The target is a HIT-like protein from Actinomycetes.

Target sequence: MADECLFCGIVSGVVPGVRVAEDAKTYAFMDINPASDGHLLVVPKRHSKDLLEIPADDLSAVTLTAQRIAHAVVTELGADGVNLLNCCGAHAWQTEFHFHFHVIPRYVNKSKDRLGLPWAPGIRGDLHAISALGNRLSHALA

Starting binder sequence: KSAAEYRDDPRYDRIRELYLTDPVIAEVLYTGDLTPEQEAQLREILTPGEFEALEEALEYVRAHR

Structure prediction before any mutation:
Amino acid sequence: MADECLFCGIVSGVVPGVRVAEDAKTYAFMDINPASDGHLLVVPKRHSKDLLEIPADDLSAVTLTAQRIAHAVVTELGADGVNLLNCCGAHAWQTEFHFHFHVIPRYVNKSKDRLGLPWAPGIRGDLHAISALGNRLSHALA
Amino acid sequence: KSAAEYRDDPRYDRIRELYLTDPVIAEVLYTGDLTPEQEAQLREILTPGEFEALEEALEYVRAHR
């Protein structure tokens, strides 16, 4: 019970879902509250809470499955682009604490695409402050 | 139970079909909640085994929502 969740239930089949793809380590299923036509989720079969906890092998497998599905949404759904989105933590809009990638097909046709991204590019920041944060991160990762 | 065992379980076949076509089934599986009126309606259209499968799914959803 401590390591089980609603997405584990979908992977196991006890909770219904619309399967898109499956391999030894990964499962993909349709999002029933889609941001765009074809919006879906890719999860590891093994439960991990979020990006900070997922084992590297599972993260690699989910990423490759997401890439393969991104090709399929372009070719089969006519998507004009794809956003790959992970929400890590409640303040970043994570509501299900089983690691997942959103694969969100994007369309010039707005009747198929309702996604608004929370950040718009083009706003210049303070370069001194940016450099200080960059140095802190660079030193921590060294 | 493995994913193959659930997918091959005939008690779930009707539930999986109705999930796609019946708004009441889709709603209760989404929330985990079943009113007495919804229960009476679903018992009229599901066999006892199918209703048992529904209850298993609802119990899982309630435990993990």

All structures and binding effects described here come from computation rather than measurement.

Problem: With the starting binder as the reference, what does Tyr12Phe in helix 2 do?

Solution: It is predicted to improve binding, and this variant becomes the reference. Either ring rests against target Val14, so the hydroxyl seems dispensable, and a purely nonpolar ring may suit the valine better.

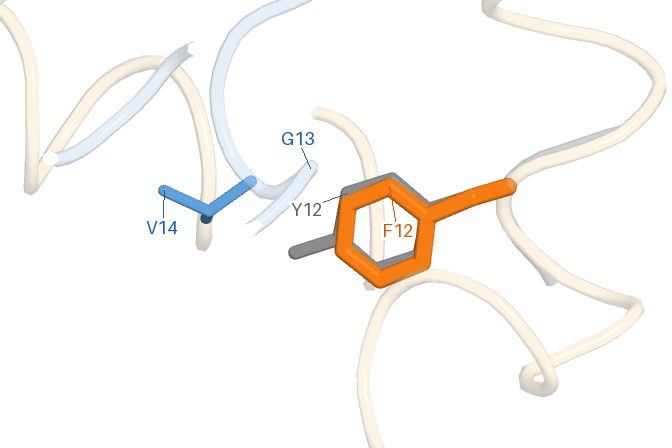
Tyr12Phe beside target Gly13 and Val14, with the old side chain gray, the new one orange and target residues blue. Here and below, any dashes link polar atoms that lie close in one sampled model; the text follows the consensus of the predictions, so the two can differ.

Problem: How does Val61Trp in helix 5 fare?

Solution: The modelled interaction gets much weaker, so valine stays. It nestles against target Leu6 and Val15, whereas the variant cannot be placed reliably on the target. The indole is probably too large for this spot.

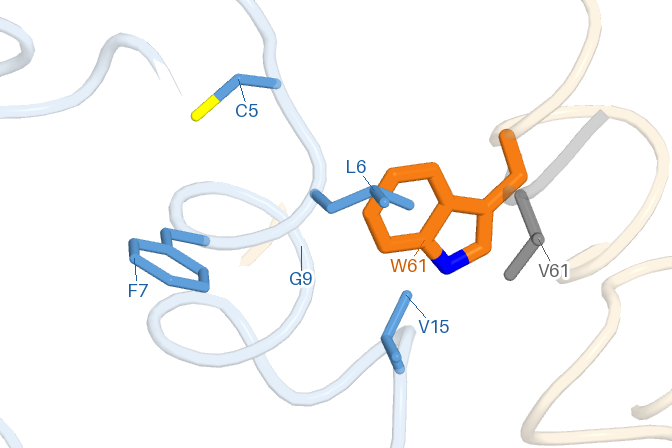
Val61Trp laid onto the earlier design's pose, with target Cys5, Leu6, Phe7, Gly9 and Val15.

Problem: What follows from Ile15Ala in helix 2?

Solution: Predicted affinity is far lower, and the reference stands. Binder Ile15 only grazes target Pro16, yet with alanine no dependable complex emerges. So marginal a contact does not explain the loss; isoleucine may instead support the binder's own fold.

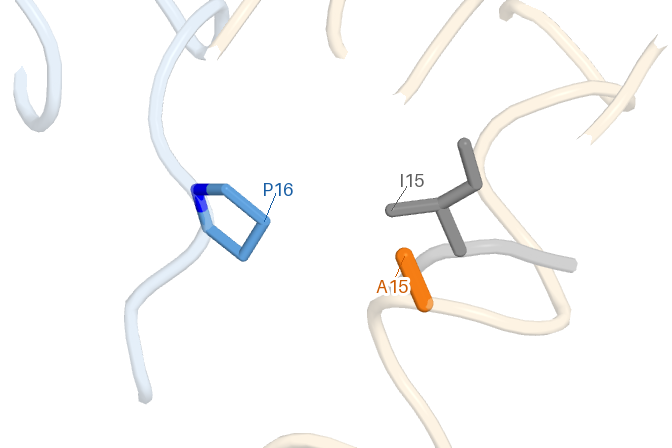
Ile15Ala near target Pro16.

Problem: What is the effect of Ile15Val/Leu20Lys/Glu56Asp, in helices 2 and 5?

Solution: The combination is predicted to be very damaging and is dropped. The original residues lightly brush target Pro16, Val18 and Val14, respectively, and the variant has no convincing bound arrangement. The shortened side chains and the added positive charge cannot be judged separately.

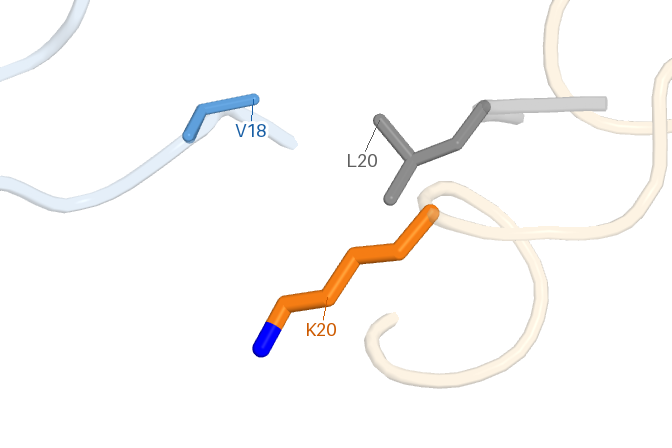
Leu20Lys near target Val18.

Problem: How does the binder respond to Leu29Phe in helix 3?

Solution: The modelled interaction gets much stronger, making this variant the reference. Like leucine, phenylalanine lies against target Pro16, but its flat aromatic face probably fits the proline ring better. Neighboring binder Tyr30 also gains a hydrogen bond to target Asn33, which may contribute.

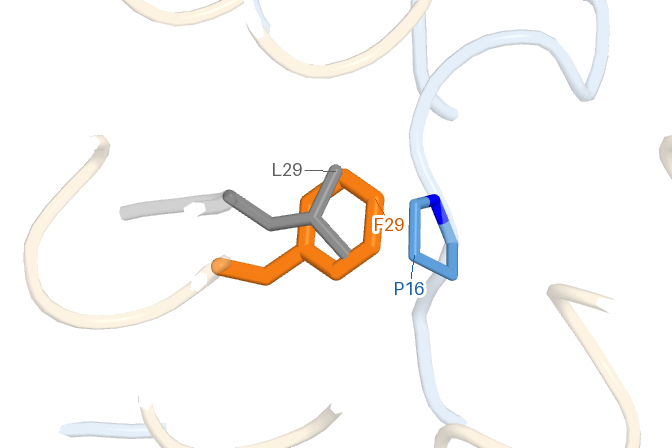
Leu29Phe beside target Pro16.

Problem: What happens with Tyr6His/Ile15Val/Tyr30Gln, spread over helices 1 to 3?

Solution: The set is predicted to impair binding severely and is not kept. Histidine preserves the contacts with target Ser12 and Val14, and neither residue at binder position 15 engages the target steadily. Glutamine scarcely reaches target Ile32 and loses the hydrogen bond to target Asn33. Farther away, binder Tyr60 loses its hydrogen bonds to the target backbone. No single substitution can be blamed.

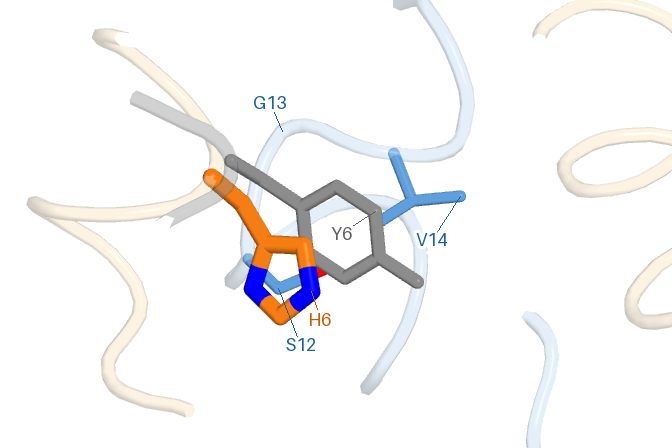
Tyr6His with target Ser12, Gly13 and Val14.

Problem: What does His64Asp do near the end of helix 5?

Solution: Predicted affinity is lower, so histidine remains. It lies along target Glu4, Cys5 and Leu6 and hydrogen-bonds to that glutamate. Aspartate bonds to the backbone of target Leu6 instead, but brings its negative charge near target Glu96, while binder Tyr60 loses its bonds to the target backbone. Repulsion and lost bonds plausibly outweigh the gain.

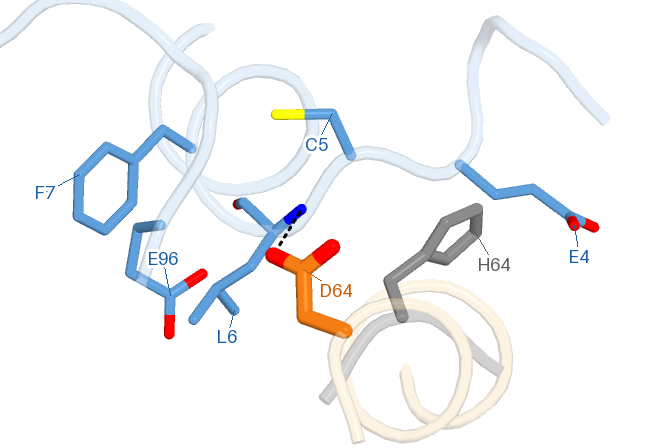
His64Asp among target Glu4, Cys5, Leu6, Phe7 and Glu96.

Problem: How does Ile15Gly in helix 2 compare with the reference?

Solution: It is predicted to diminish binding and is set aside. Isoleucine has no lasting target contact here, and glycine only skims target Pro16. The effect looks indirect: binder Tyr60 loses its hydrogen bonds to the target backbone, and binder His64 shifts its packing from target Glu4 to Glu96.

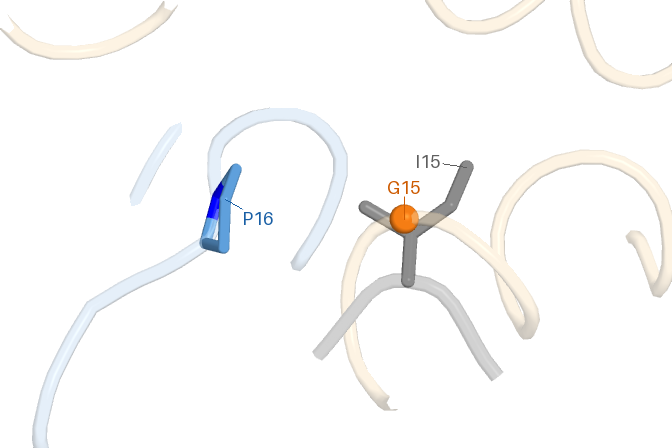
Ile15Gly near target Pro16.

Problem: What comes of His64Leu in helix 5?

Solution: The modelled interaction gets far weaker, and the reference is unchanged. Leucine still touches target Glu4, Cys5 and Leu6 but cannot hydrogen-bond to the glutamate, and binder Ala3 loses contact with target Ser12. This acidic edge appears to favor a hydrogen-bond donor over nonpolar bulk alone.

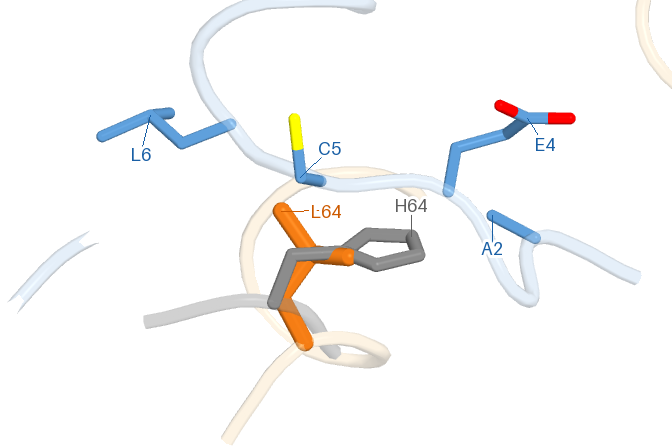
His64Leu with target Ala2, Glu4, Cys5 and Leu6.

Problem: What does Tyr19Met in helix 2 mean for binding?

Solution: It is predicted to be highly damaging, so tyrosine is retained. The ring covers target Pro16 and Gly17, while the methionine variant finds no trustworthy position on the target. A flexible chain is probably a poor replacement for a broad, rigid face here.

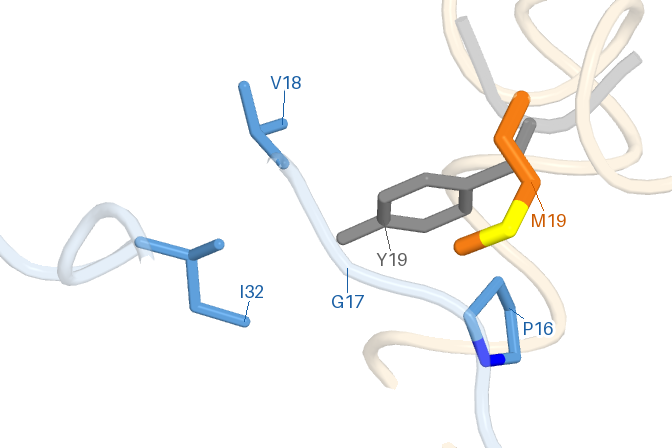
Tyr19Met laid onto the earlier design's pose, with target Pro16, Gly17, Val18 and Ile32.

Problem: How does Tyr60Ile in helix 5 turn out?

Solution: Predicted affinity is much lower, and the variant is discarded. Tyrosine hydrogen-bonds to the backbone of target Cys5 and Gly9 and presses against those residues as well as target Val14 and Val15. Isoleucine keeps only the valine contacts, suggesting that the site needs the ring's reach and its polar tip.

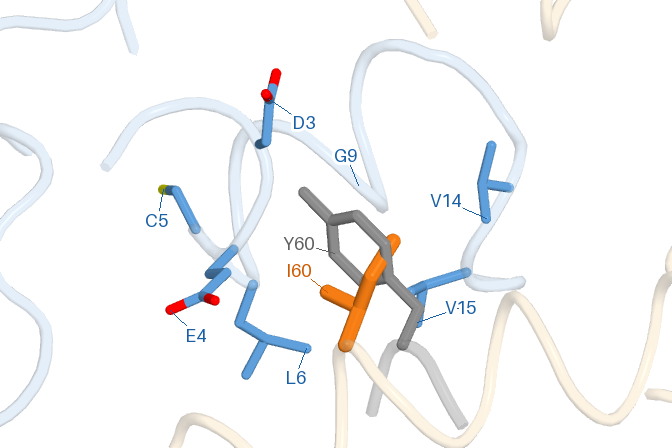
Tyr60Ile with target residues including Cys5, Gly9, Val14 and Val15.

Problem: What is the result of Tyr30Phe in helix 3?

Solution: This substitution is predicted to impair binding and is not adopted. Tyrosine leans on target Ile32 and hydrogen-bonds to target Asn33, whereas phenylalanine merely brushes the asparagine. The hydroxyl may hold the ring in position as well as supplying a bond.

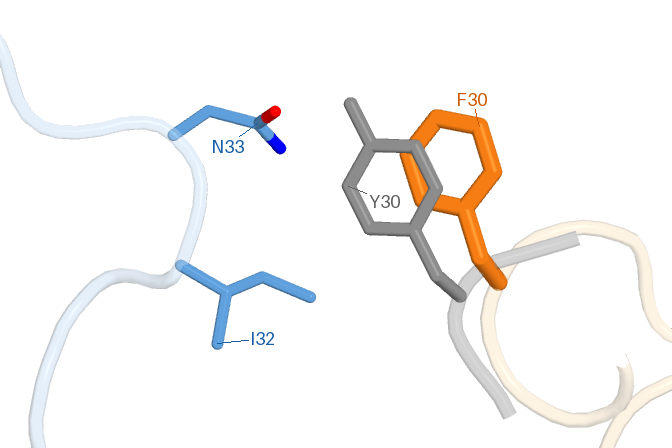
Tyr30Phe beside target Ile32 and Asn33.

Problem: How does Arg7Tyr/Phe12Tyr/His64Glu, in helices 1, 2 and 5, fare?

Solution: The modelled interaction weakens sharply, so the reference holds. The variant gives up binder Arg7, with its salt bridge to target Glu22 and hydrogen bond to the backbone of target Val11. It also restores a hydroxyl to the ring that meets target Val14 and puts an acid where histidine bonds to target Glu4. Its placement is uncertain, and each substitution's share is unknown.

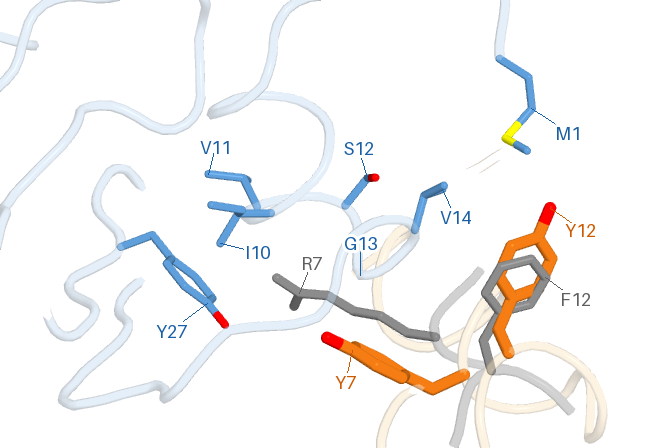
Arg7Tyr/Phe12Tyr with target residues including Val11, Ser12, Gly13 and Val14.

Problem: What does Tyr60Phe in helix 5 do?

Solution: Predicted affinity is lower, and tyrosine stays. Phenylalanine still meets target Gly9, Val14 and Val15 and now reaches target Asp3 and Glu4, but the backbone hydrogen bonds vanish. Binder His64 also loses packing against target Glu4 and Cys5. The loss is milder than with isoleucine, implying that ring and hydroxyl each contribute.

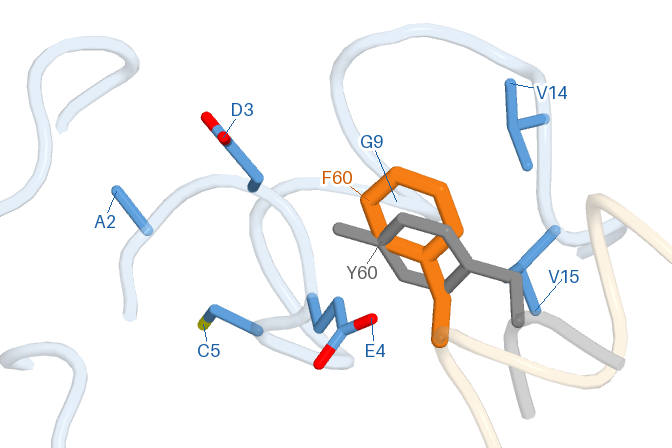
Tyr60Phe with target residues including Asp3, Glu4, Gly9, Val14 and Val15.

Problem: What happens with Gln41Glu/Tyr60Lys/His64Phe, in helices 4 and 5?

Solution: Together they are predicted to diminish binding greatly, and none is kept. No well-defined complex emerges. Binder Gln41 has no persistent target contact, but Tyr60 and His64 hydrogen-bond to the target stretch from Glu4 to Gly9. Losing that hold is a plausible cause, though this variant does not isolate it.

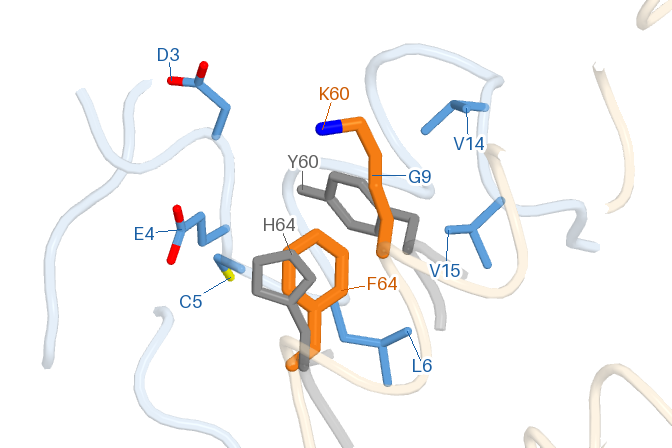
Tyr60Lys/His64Phe with target residues including Glu4, Cys5, Leu6, Gly9 and Val14.

Problem: How does the binder take Tyr6Ile in helix 1?

Solution: The modelled interaction gets weaker, leaving the reference in place. Tyrosine sits against target Ser12 and Val14; isoleucine keeps these contacts and adds target Gly13. The contacts do not account for the decline.

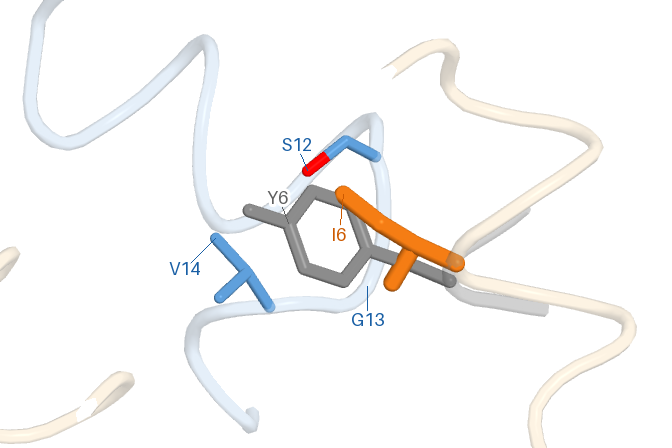
Tyr6Ile beside target Ser12, Gly13 and Val14.

Problem: What follows from Arg16Tyr/Phe29Tyr/Tyr30Arg, in helices 2 and 3?

Solution: The set is predicted to be severely damaging and is left behind. Binder Tyr16 retains arginine's hydrogen bond to the backbone of target Gly13 but leaves target Pro16. Binder Tyr29 stays on that proline and adds a bond to the backbone of target Val14. Binder Arg30 loses hold of target Ile32 and Asn33, which echoes Tyr30Phe, although the other substitutions may matter too.

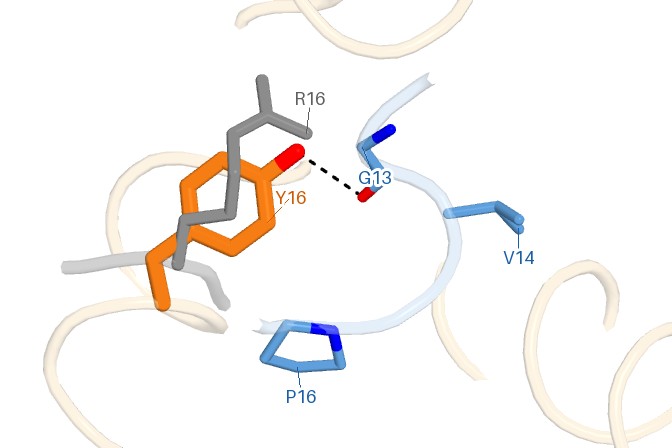
Arg16Tyr with target Gly13, Val14 and Pro16.

Problem: What is the effect of Ala57Leu in helix 5?

Solution: Predicted affinity is far lower, so alanine remains. Its methyl group sits against target Val14, and with leucine the binder has no reliable docked position. There is probably too little room for the larger side chain.

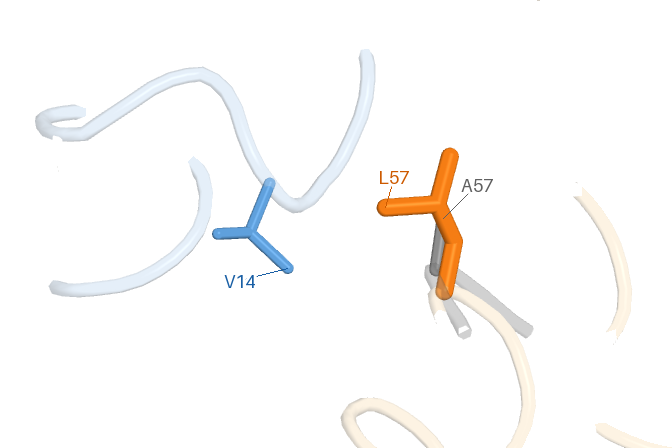
Ala57Leu beside target Val14.

Problem: How does Arg7Lys/Arg16Gln/Leu20Glu, in helices 1 and 2, compare with the reference?

Solution: It is predicted to boost binding and becomes the reference. Binder Gln16 keeps the packing against target Pro16, and its hydrogen bond moves from the backbone of target Gly13 to that of Gly17. Binder Lys7 only grazes target Val11, Ser12 and Glu22, giving up arginine's hydrogen bond and salt bridge but also its closeness to positively charged target Lys45. Binder Glu20, like leucine, skims target Gly17 and Val18. The relocated bond or eased repulsion may help, but the credit cannot be divided.

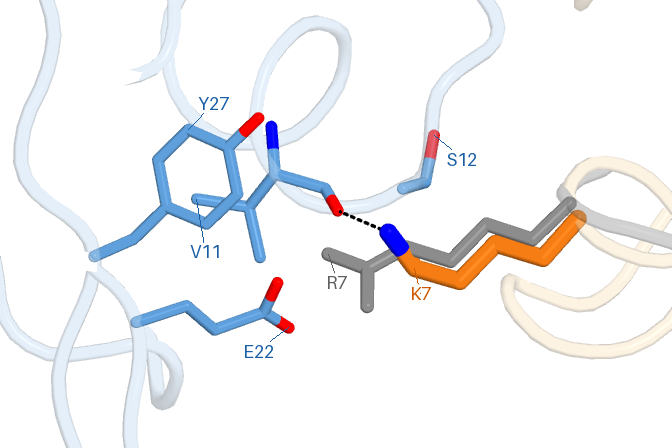
Arg7Lys with target Val11, Ser12, Glu22 and Tyr27.

The best design overall carries Arg7Lys/Tyr12Phe/Arg16Gln/Leu20Glu/Leu29Phe. Its predicted affinity is far higher than the starting binder's, and its interface is modelled with confidence.

Final binder sequence: KSAAEYKDDPRFDRIQELYETDPVIAEVFYTGDLTPEQEAQLREILTPGEFEALEEALEYVRAHR

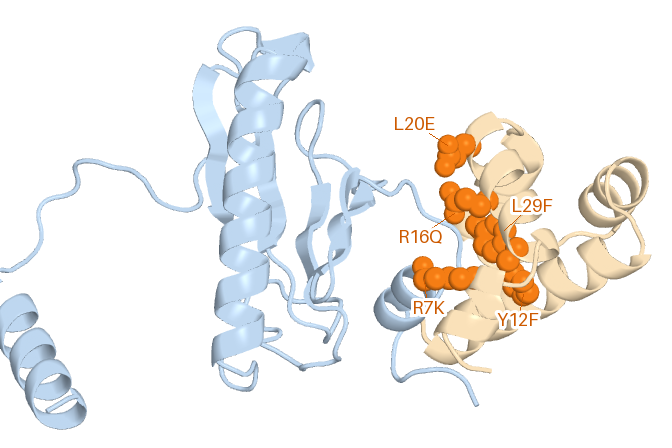
The final complex, with the target pale blue, the binder pale orange and side chains that differ from the start as orange spheres.

The predictions favor a binder that surrounds the target loop from Gly13 to Gly17 with aromatic rings: binder Tyr6 and Phe12 against target Val14, and binder Tyr19 and Phe29 against target Pro16. Hydroxyls are favored where they have partners, with binder Tyr60 bonding to the backbone of target Cys5 and Gly9, and binder Tyr30 to target Asn33. Beside target Val14 and Val15, the binder's small Ala57 and Val61 are preferred, while histidine is the best residue tried at binder position 64, near target Glu4. Binder Lys7, Gln16 and Glu20 are supported only as a set.

On the binder, the predictions argue against adding bulk at 57 or 61, removing the ring at 6, 19 or 60, dropping the hydroxyl at 30 or 60, and placing an acidic or purely nonpolar residue at 64. They also favor keeping Ile15, even though it hardly meets the target.